# Reading a minibinder's interface with an Amycolatopsis monooxygenase

The target is a monooxygenase from an unclassified Amycolatopsis, possibly just one domain of it: MAQATWFDRPLSQAEADAARFGGRERIRPAVRGLDGVGGFYVLTAEDRSSLILGFTESIEAMEAVQKTIMATELLPGEDPALLPGPDRIDVHRVLHTSLPSLGLVGERR

The starting design is a 66-residue minibinder: SNTYRPPKKSAHVSYVMARRNKRFLKEEPDADPEAIKQAKAELKDAEKNIKEFEKGYKELLDQVRN

The two are predicted to dock like this:
């Protein structure tokens, strides 16, 4: 399963830094122990909008990831004004995968 | 078909902050009763927004399942 989480407005540097911190320090540790969790990619477009591609083995695992994220507490120093919500969420079945070792970093959401 | 458009305001972030604010005010010895009442109302609104997000997300997953 794949989830695309779209941020259509370009993030400021402060917003991008806050998202990186929250992904690395709050979200990734919270979901690490869940079964069927794959990796993720953070993508940016030419207009500096962004897209997070997250992967799970099943719809159930994807729902569990979302519920787990929603149950987290913000860390000390996280500023809610810098954490905008997504504009849209798409979910698709993955028919095929081919992900050679490209050195791409999918360490956060 | 496979798209959900949540409110632009992060429902999760707003809920966490409203819950923290209510807890902080209830623990203050001389907290203004009107401020506590407002914090409770804001938390109730944030809880509603969380439920709306969860419903929309579950509907999206149900569409993908079919």
């Amino acid at each position: 399963m794949a989830q695309a989480t779209w941020f259509d407005r370009p993030l400021s540097q402060a917003e991008a830094d806050a998202a990186r911190f929250g992904g690395r320090e709050r979200i990734r540790p919270a979901v690490r122990g869940l079964d069927g969790v794959g990796g993720f990619y953070v993508l940016t477009a030419e207009d500096r909008s962004s897209l997070i591609l997250g992967f799970t083995e099943s719809i159930e695992a994807m729902e569990a990831v979302q519920k787990t994220i929603m149950a987290t507490e913000l860390l000390p120093g996280e500023d809610p004004a810098l954490l905008p919500g997504p504009d849209r969420i798409d979910v698709h079945r993955v028919l095929h995968t081919s992900l050679p070792s490209l050195g791409l970093v999918g360490e956060r959401r | 078909s496979n798209t959900y458009r949540p409110p632009k305001k992060s429902a999760h972030v707003s809920y966490v902050m409203a819950r923290r604010n209510k807890r902080f005010l209830k623990e203050e010895p001389d907290a203004d009763p009107e401020a506590i009442k407002q914090a409770k109302a804001e938390l109730k609104d944030a809880e509603k927004n969380i439920k709306e997000f969860e419903k929309g997300y579950k509907e999206l997953l149900d569409q993908v399942r079919n």

The site combines the target's strand around I89 and V91, the helical stretch from I59 to A71, and the loops carrying T72, E73, L74, P80 and L83. The binder's N-terminal loop pairs with that strand, its first helix faces M70 and the loops, and its second helix covers I59, Q66, I89 and V91. Every structure and every effect on binding described here is a computed prediction, not a measurement.

Each candidate is built on the current lead and compared with it, beginning with the starting design.

1. How would Y57P, in the binder's second helix, change the interaction? It is predicted to weaken it greatly. The tyrosine hydrogen-bonds to the target's Q3 and rests against Q66, whereas the proline candidate finds no reliable pose. Proline lacks both that reach and a backbone NH, so it probably disturbs the helix as well as losing the contacts.

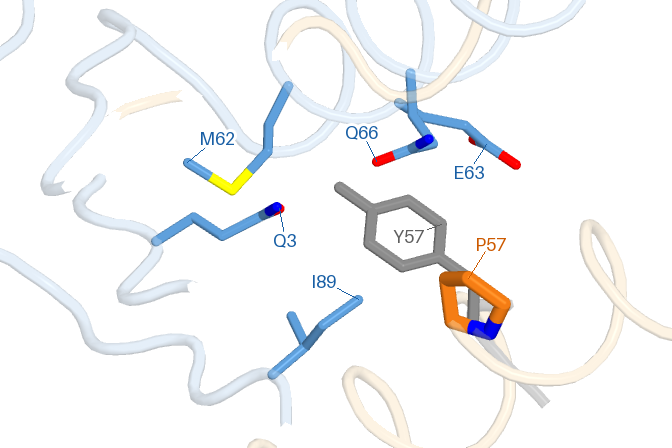
Y57P overlaid on the earlier pose near target Q3, M62, E63, Q66 and I89, with the old side chain gray, the new one orange and the target's residues blue. Here and below, any dashes link polar atoms that lie close in one sampled model; a bond that most other predictions lack is treated as absent in the text.

2. If we introduce P7A in the N-terminal loop, should the binder improve? No, we expect no meaningful change. Neither residue keeps steady contact with the target. Nearby, the binder's K9 picks up target D87 while its V13 leaves L74, and the starting design remains the lead.

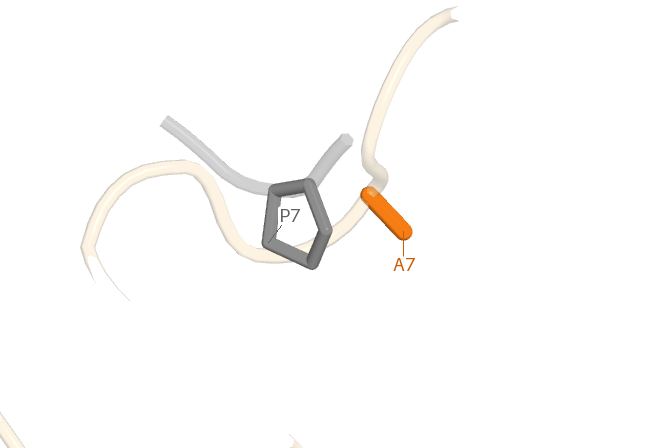
P7A, with no target residue close enough to draw.

3. Does R65Y, near the end of the second helix, enhance affinity? No, predicted affinity falls. Arginine lies against the target's I59, forms a salt bridge with E60 and makes a backbone hydrogen bond to R93; tyrosine only grazes R93. The binder's R20 also loses its salt bridge to E73. A neutral ring seems a poor substitute for a long, positive side chain beside E60.

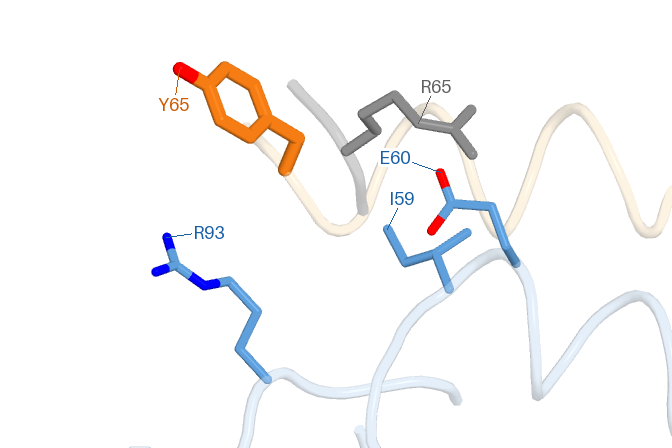
R65Y beside target I59, E60 and R93.

4. What would M17W, in the first helix, do to the interaction? It is predicted to strengthen it, and this candidate becomes the current lead. Methionine touches the target's L74 and P80, tryptophan only P80. Elsewhere in the binder, A11 reaches M70 and H12 gains a hydrogen bond to T72 while losing one to the M70 backbone; V13 leaves L74 and L83. The contacts give no simple explanation, though a broad aromatic face may suit the proline ring.

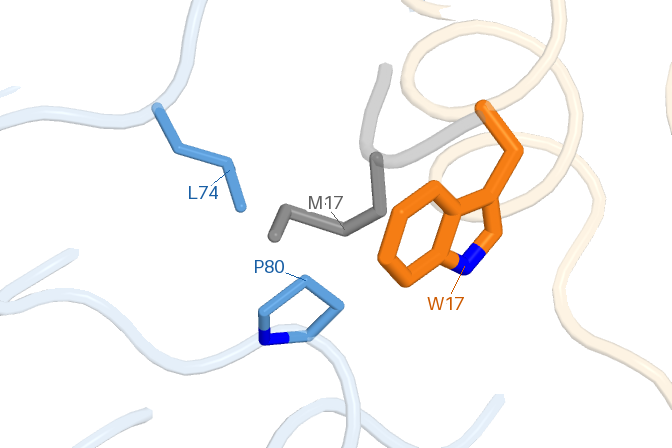
M17W with target L74 and P80.

5. Should we expect an improvement from R19L, also in the first helix? No, expect a steep decline. In the current lead, this arginine hydrogen-bonds to the backbone of target M70 and T72, touches A71 and forms a salt bridge with E73. Leucine makes no lasting contact. Backbone carbonyls and a carboxylate favor hydrogen-bond donors, which a hydrocarbon side chain cannot supply.

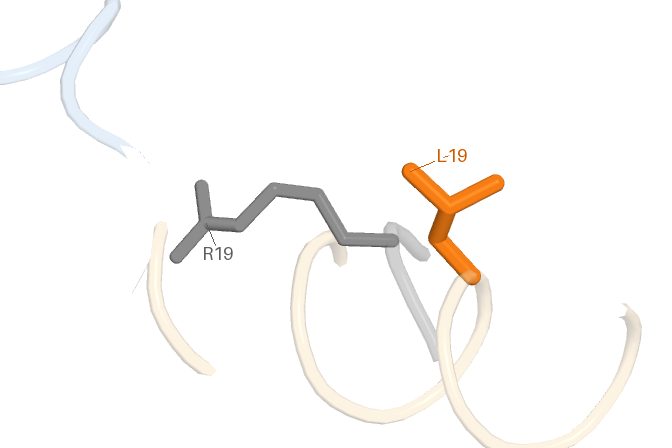
R19L, with the old binder overlaid on the new pose and no target residue near enough to draw.

6. Does the candidate pairing R23K with F53V bind more tightly? No, its predicted affinity is much lower. Binder position 23 has no steady target contact with either side chain. In the second helix, F53 spans the target's Q66, M70 and I89, while valine hardly reaches M70. Lost packing is the likelier cause, although this pair cannot separate the substitutions.

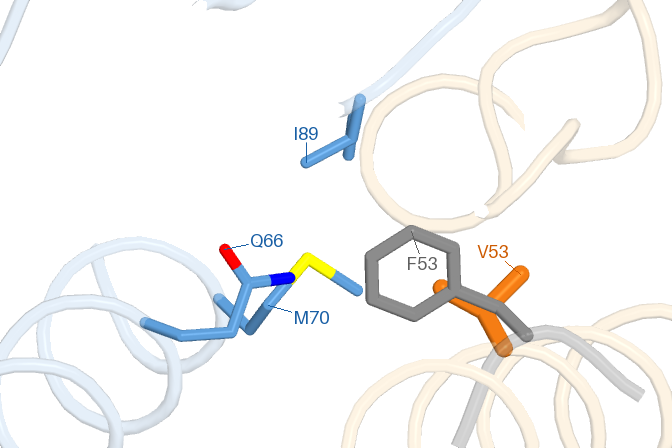
F53V against target Q66, M70 and I89.

7. How would R65E alter the interaction? The prediction is a severe weakening, with no dependable pose. Arginine's contact with target I59 and salt bridge to E60 give way to a negative charge where E60 could repel it. Together with the tyrosine result, this suggests that the position favors a positive charge.

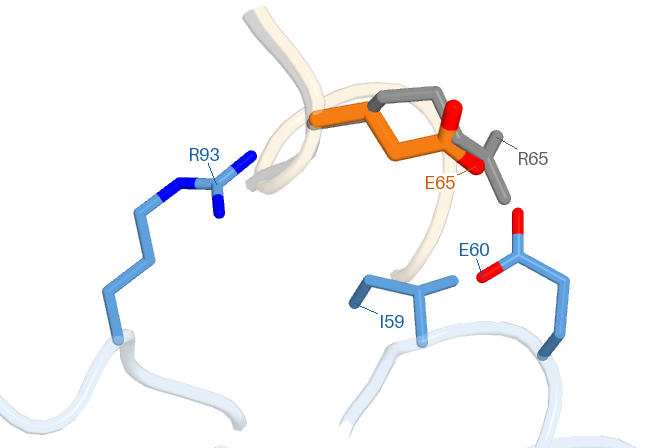
R65E near target I59, E60 and R93.

8. If we make Y15F in the first helix, should the binder improve? No, a decline is expected. Tyrosine leans on the target's M70, but phenylalanine does not hold that contact. Only a hydroxyl has gone, and no hydrogen bond to the target accounts for its value; it may help position the ring.

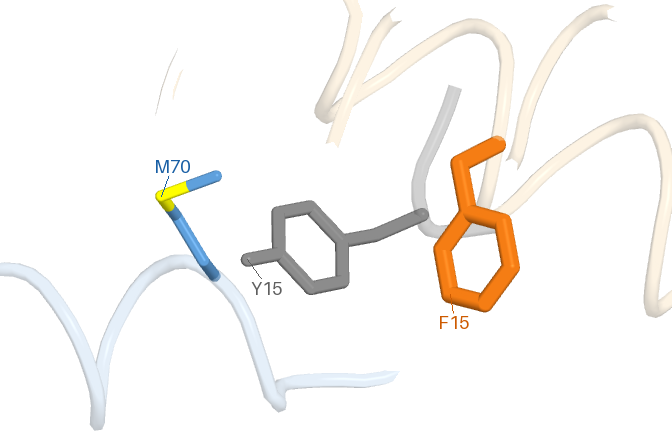
Y15F beside target M70.

9. Does P6V, in the N-terminal loop, raise affinity? No, computed affinity is diminished. Proline touches the target's P86. Valine keeps that contact, adds D87, R88 and I89, and makes a backbone hydrogen bond with D87, so the contacts do not explain the decline. Perhaps proline's rigidity holds the loop in shape, and that matters more than the extra contacts.

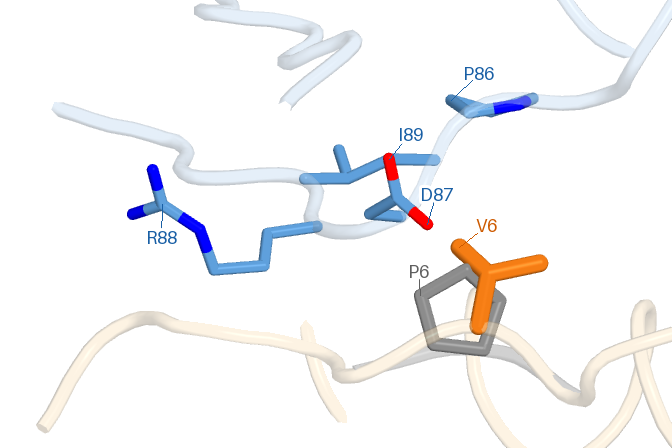
P6V along target P86, D87, R88 and I89.

10. What would F53I do to the interaction? It is predicted to weaken it sharply. Like valine, isoleucine only brushes the target's M70 and gives up Q66 and I89, and the binder's H12 loses a hydrogen bond to T72. This time the substitution stands alone. Being hydrophobic is apparently not enough here: the ring's reach seems to matter.

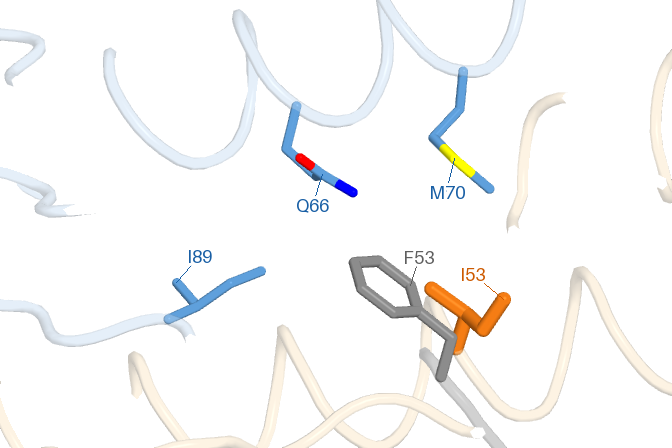
F53I facing target Q66, M70 and I89.

11. Should Y4R and S10A, both in the N-terminal loop, improve the binder? No, expect a large decline. In the lead, Y4 pairs backbone to backbone with the target's I89, and S10 skims L83, P84 and G85. The candidate has no trustworthy pose. A charge beside hydrophobic I89, near positive R88, could be unfavorable, but either substitution might be responsible.

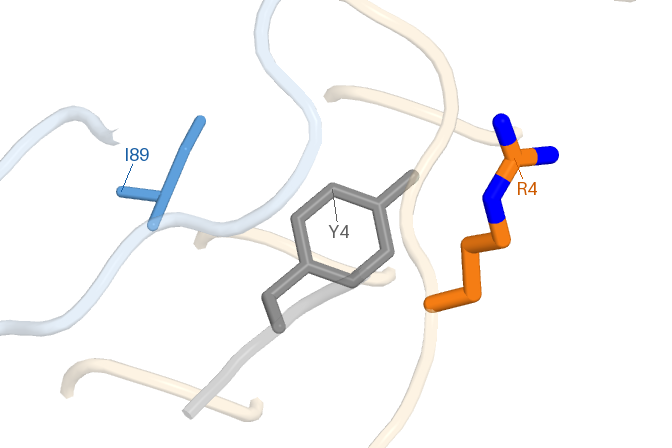
Y4R overlaid on the earlier pose beside target I89.

12. Does combining Y4F with H12Y, in the first helix, enhance affinity? Yes, predicted affinity rises greatly, and both join W17 in the current lead. F4 keeps the backbone pairing with target I89 and now packs against it too. H12 touched M70 and hydrogen-bonded to I69 and T72. Y12 nestles among the target's R26, I69, M70, T72, L74 and L83, hydrogen-bonding to R26, T72 and the backbone of T72 and L74. A ring tipped with a hydroxyl plausibly suits this partly oily, partly polar pocket, though we cannot divide the credit between the substitutions.

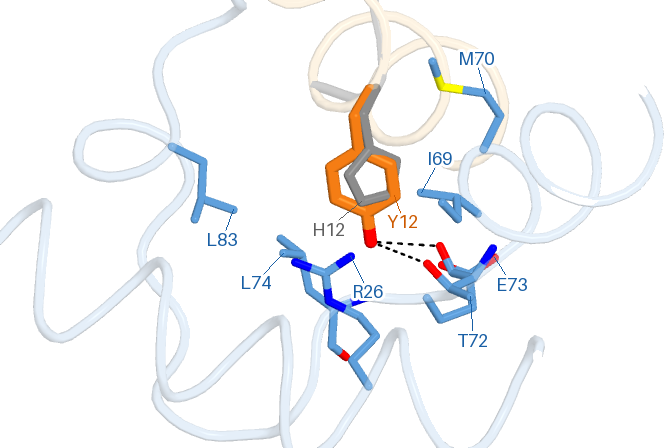
H12Y among target R26, I69, M70, T72, E73, L74 and L83.

13. How would Y12W together with L60F, in the second helix, change the interaction? They are predicted to weaken it greatly. W12 still touches the target's R26, M70 and L83 but makes none of tyrosine's hydrogen bonds. L60 covers I89 and V91, while F60 keeps only V91, and the binder's F53 and L61 lose I89 and V91 respectively. Either larger side chain may fit badly.

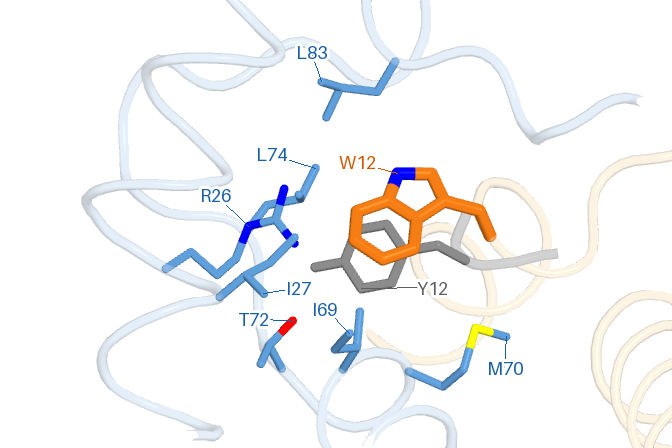
Y12W with target R26, I69, M70, T72, L74 and L83.

14. If we introduce A11G near the start of the first helix, should the binder improve? No, a large decline is expected. Alanine makes only glancing contact with the target's M70, and glycine loses it. Neighboring Y12 also loses its packing on T72 and its hydrogen bond to the L74 backbone. Glycine's flexibility may loosen the segment that positions the tyrosine.

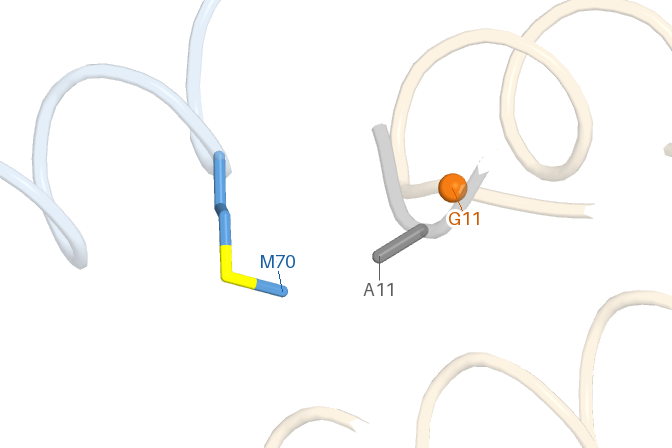
A11G near target M70.

15. Does the S10N and Y12F candidate show enhanced affinity? No, it is predicted to bind far more weakly. N10 makes more contact than serine, hydrogen-bonding to the target's L83 backbone and touching P84 and G85. F12, however, loses the tyrosine's hydrogen bonds and retains only M70, while the binder's Y15 and R19 lose contacts with M70. The missing hydroxyl is the natural suspect, although S10N may contribute.

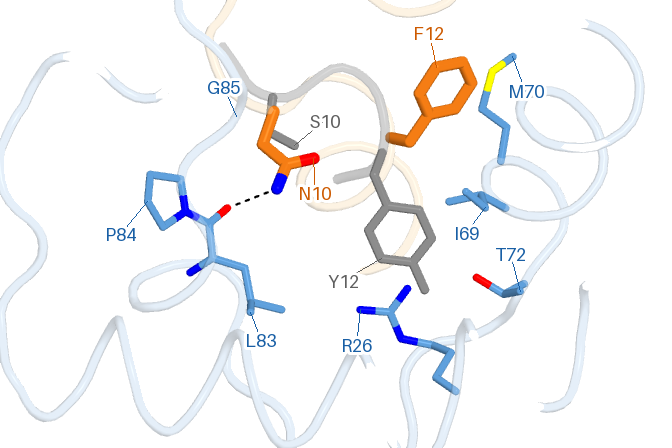
Y12F and S10N with target R26, I69, M70, T72, L83, P84 and G85.

16. How would E42Q, in the second helix, affect the interaction? It likely would not change predicted binding, and the lead stays as it is. Neither side chain holds a contact with the target, so removing this charge seems to matter little, despite small shifts at the binder's two ends.

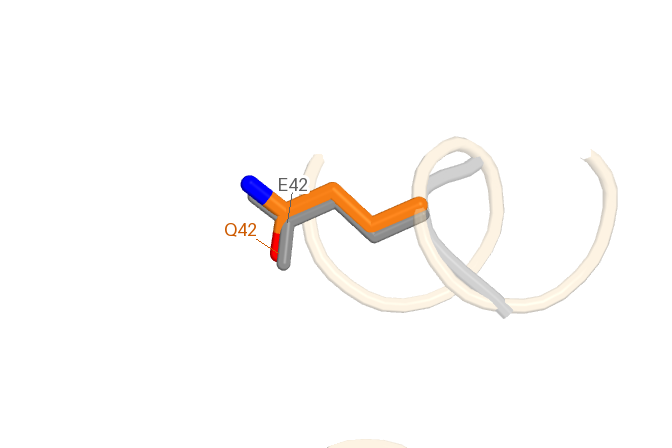
E42Q, with no target residue within drawing range.

17. Should we expect F4K with F53M to improve the binder? No, expect a steep decline. F4 and F53 both rest on the target's I89, with F53 also covering Q66 and M70. With both rings replaced, no convincing pose emerges. This agrees with the earlier losses involving these positions, without telling us which substitution costs more.

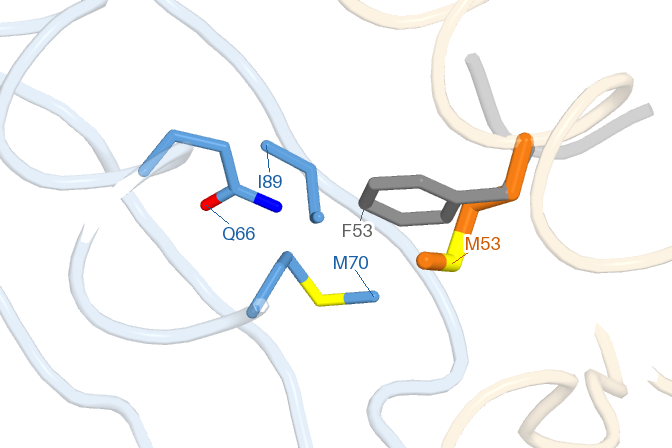
F53M near target Q66, M70 and I89.

18. Does W17M, restoring the original residue, enhance affinity? No, predicted affinity drops sharply. Both side chains touch the target's P80, but with methionine the binder's Y12 loses L83 and its hydrogen bond to the L74 backbone, and Y15 loses M70. Tryptophan is thus favored in both backgrounds, perhaps because it helps seat the whole first helix.

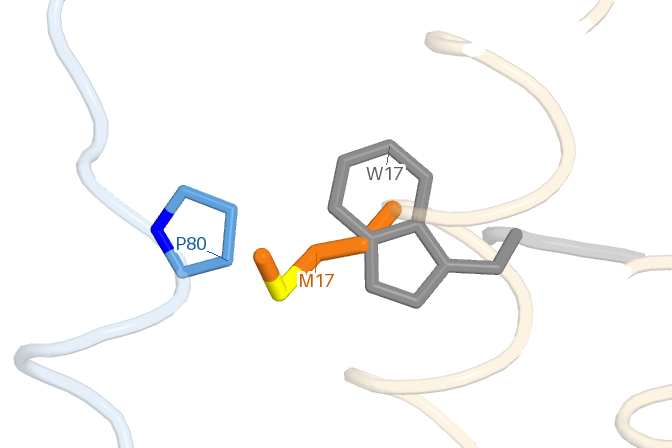
W17M beside target P80.

19. What would Y57L do to the interaction? It is predicted to weaken it greatly. Leucine keeps contact with the target's Q66 but cannot hydrogen-bond to Q3, and the binder's Y12 and R19 lose contacts farther away. Leucine suits a helix, so unlike proline it points to the tyrosine side chain itself, probably its reach and hydroxyl.

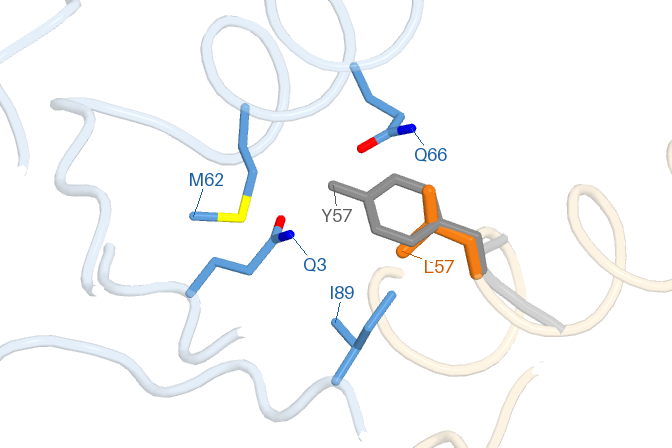
Y57L with target Q3, M62, Q66 and I89.

The best design overall is candidate 12, carrying Y4F, H12Y and M17W, with a confidently modelled interface and predicted binding far better than the start: SNTFRPPKKSAYVSYVWARRNKRFLKEEPDADPEAIKQAKAELKDAEKNIKEFEKGYKELLDQVRN

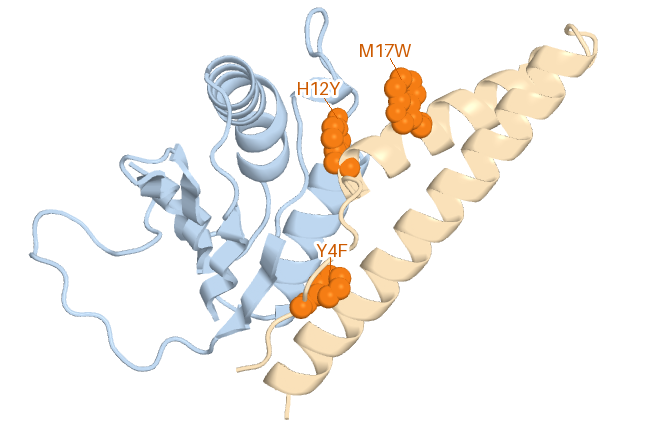
The final complex, with the target pale blue, the binder pale orange and the side chains that differ from the start as orange spheres.

What, then, does this target want? The predictions favor aromatic side chains at several binder positions: F4 against the target's I89, W17 on P80, and F53 across Q66, M70 and I89. They favor tyrosine at 12, in the pocket by R26, T72 and L74, at 15, on M70, and at 57, reaching Q3. Arginines at 19 and 65 complement the target's E73 and E60. The binder's P6 and A11 seem to hold these contacts in place, while L60, L61 and V64 cover the target's hydrophobic strand. Positions 7 and 42 tolerate the substitutions tried.

The predictions argue against proline at 57, glycine at 11, small branched side chains at 53, and removing either arginine's positive charge. On evidence from paired substitutions only, they also discourage a positive charge at 4, tryptophan or phenylalanine at 12, and a bulkier residue at 60.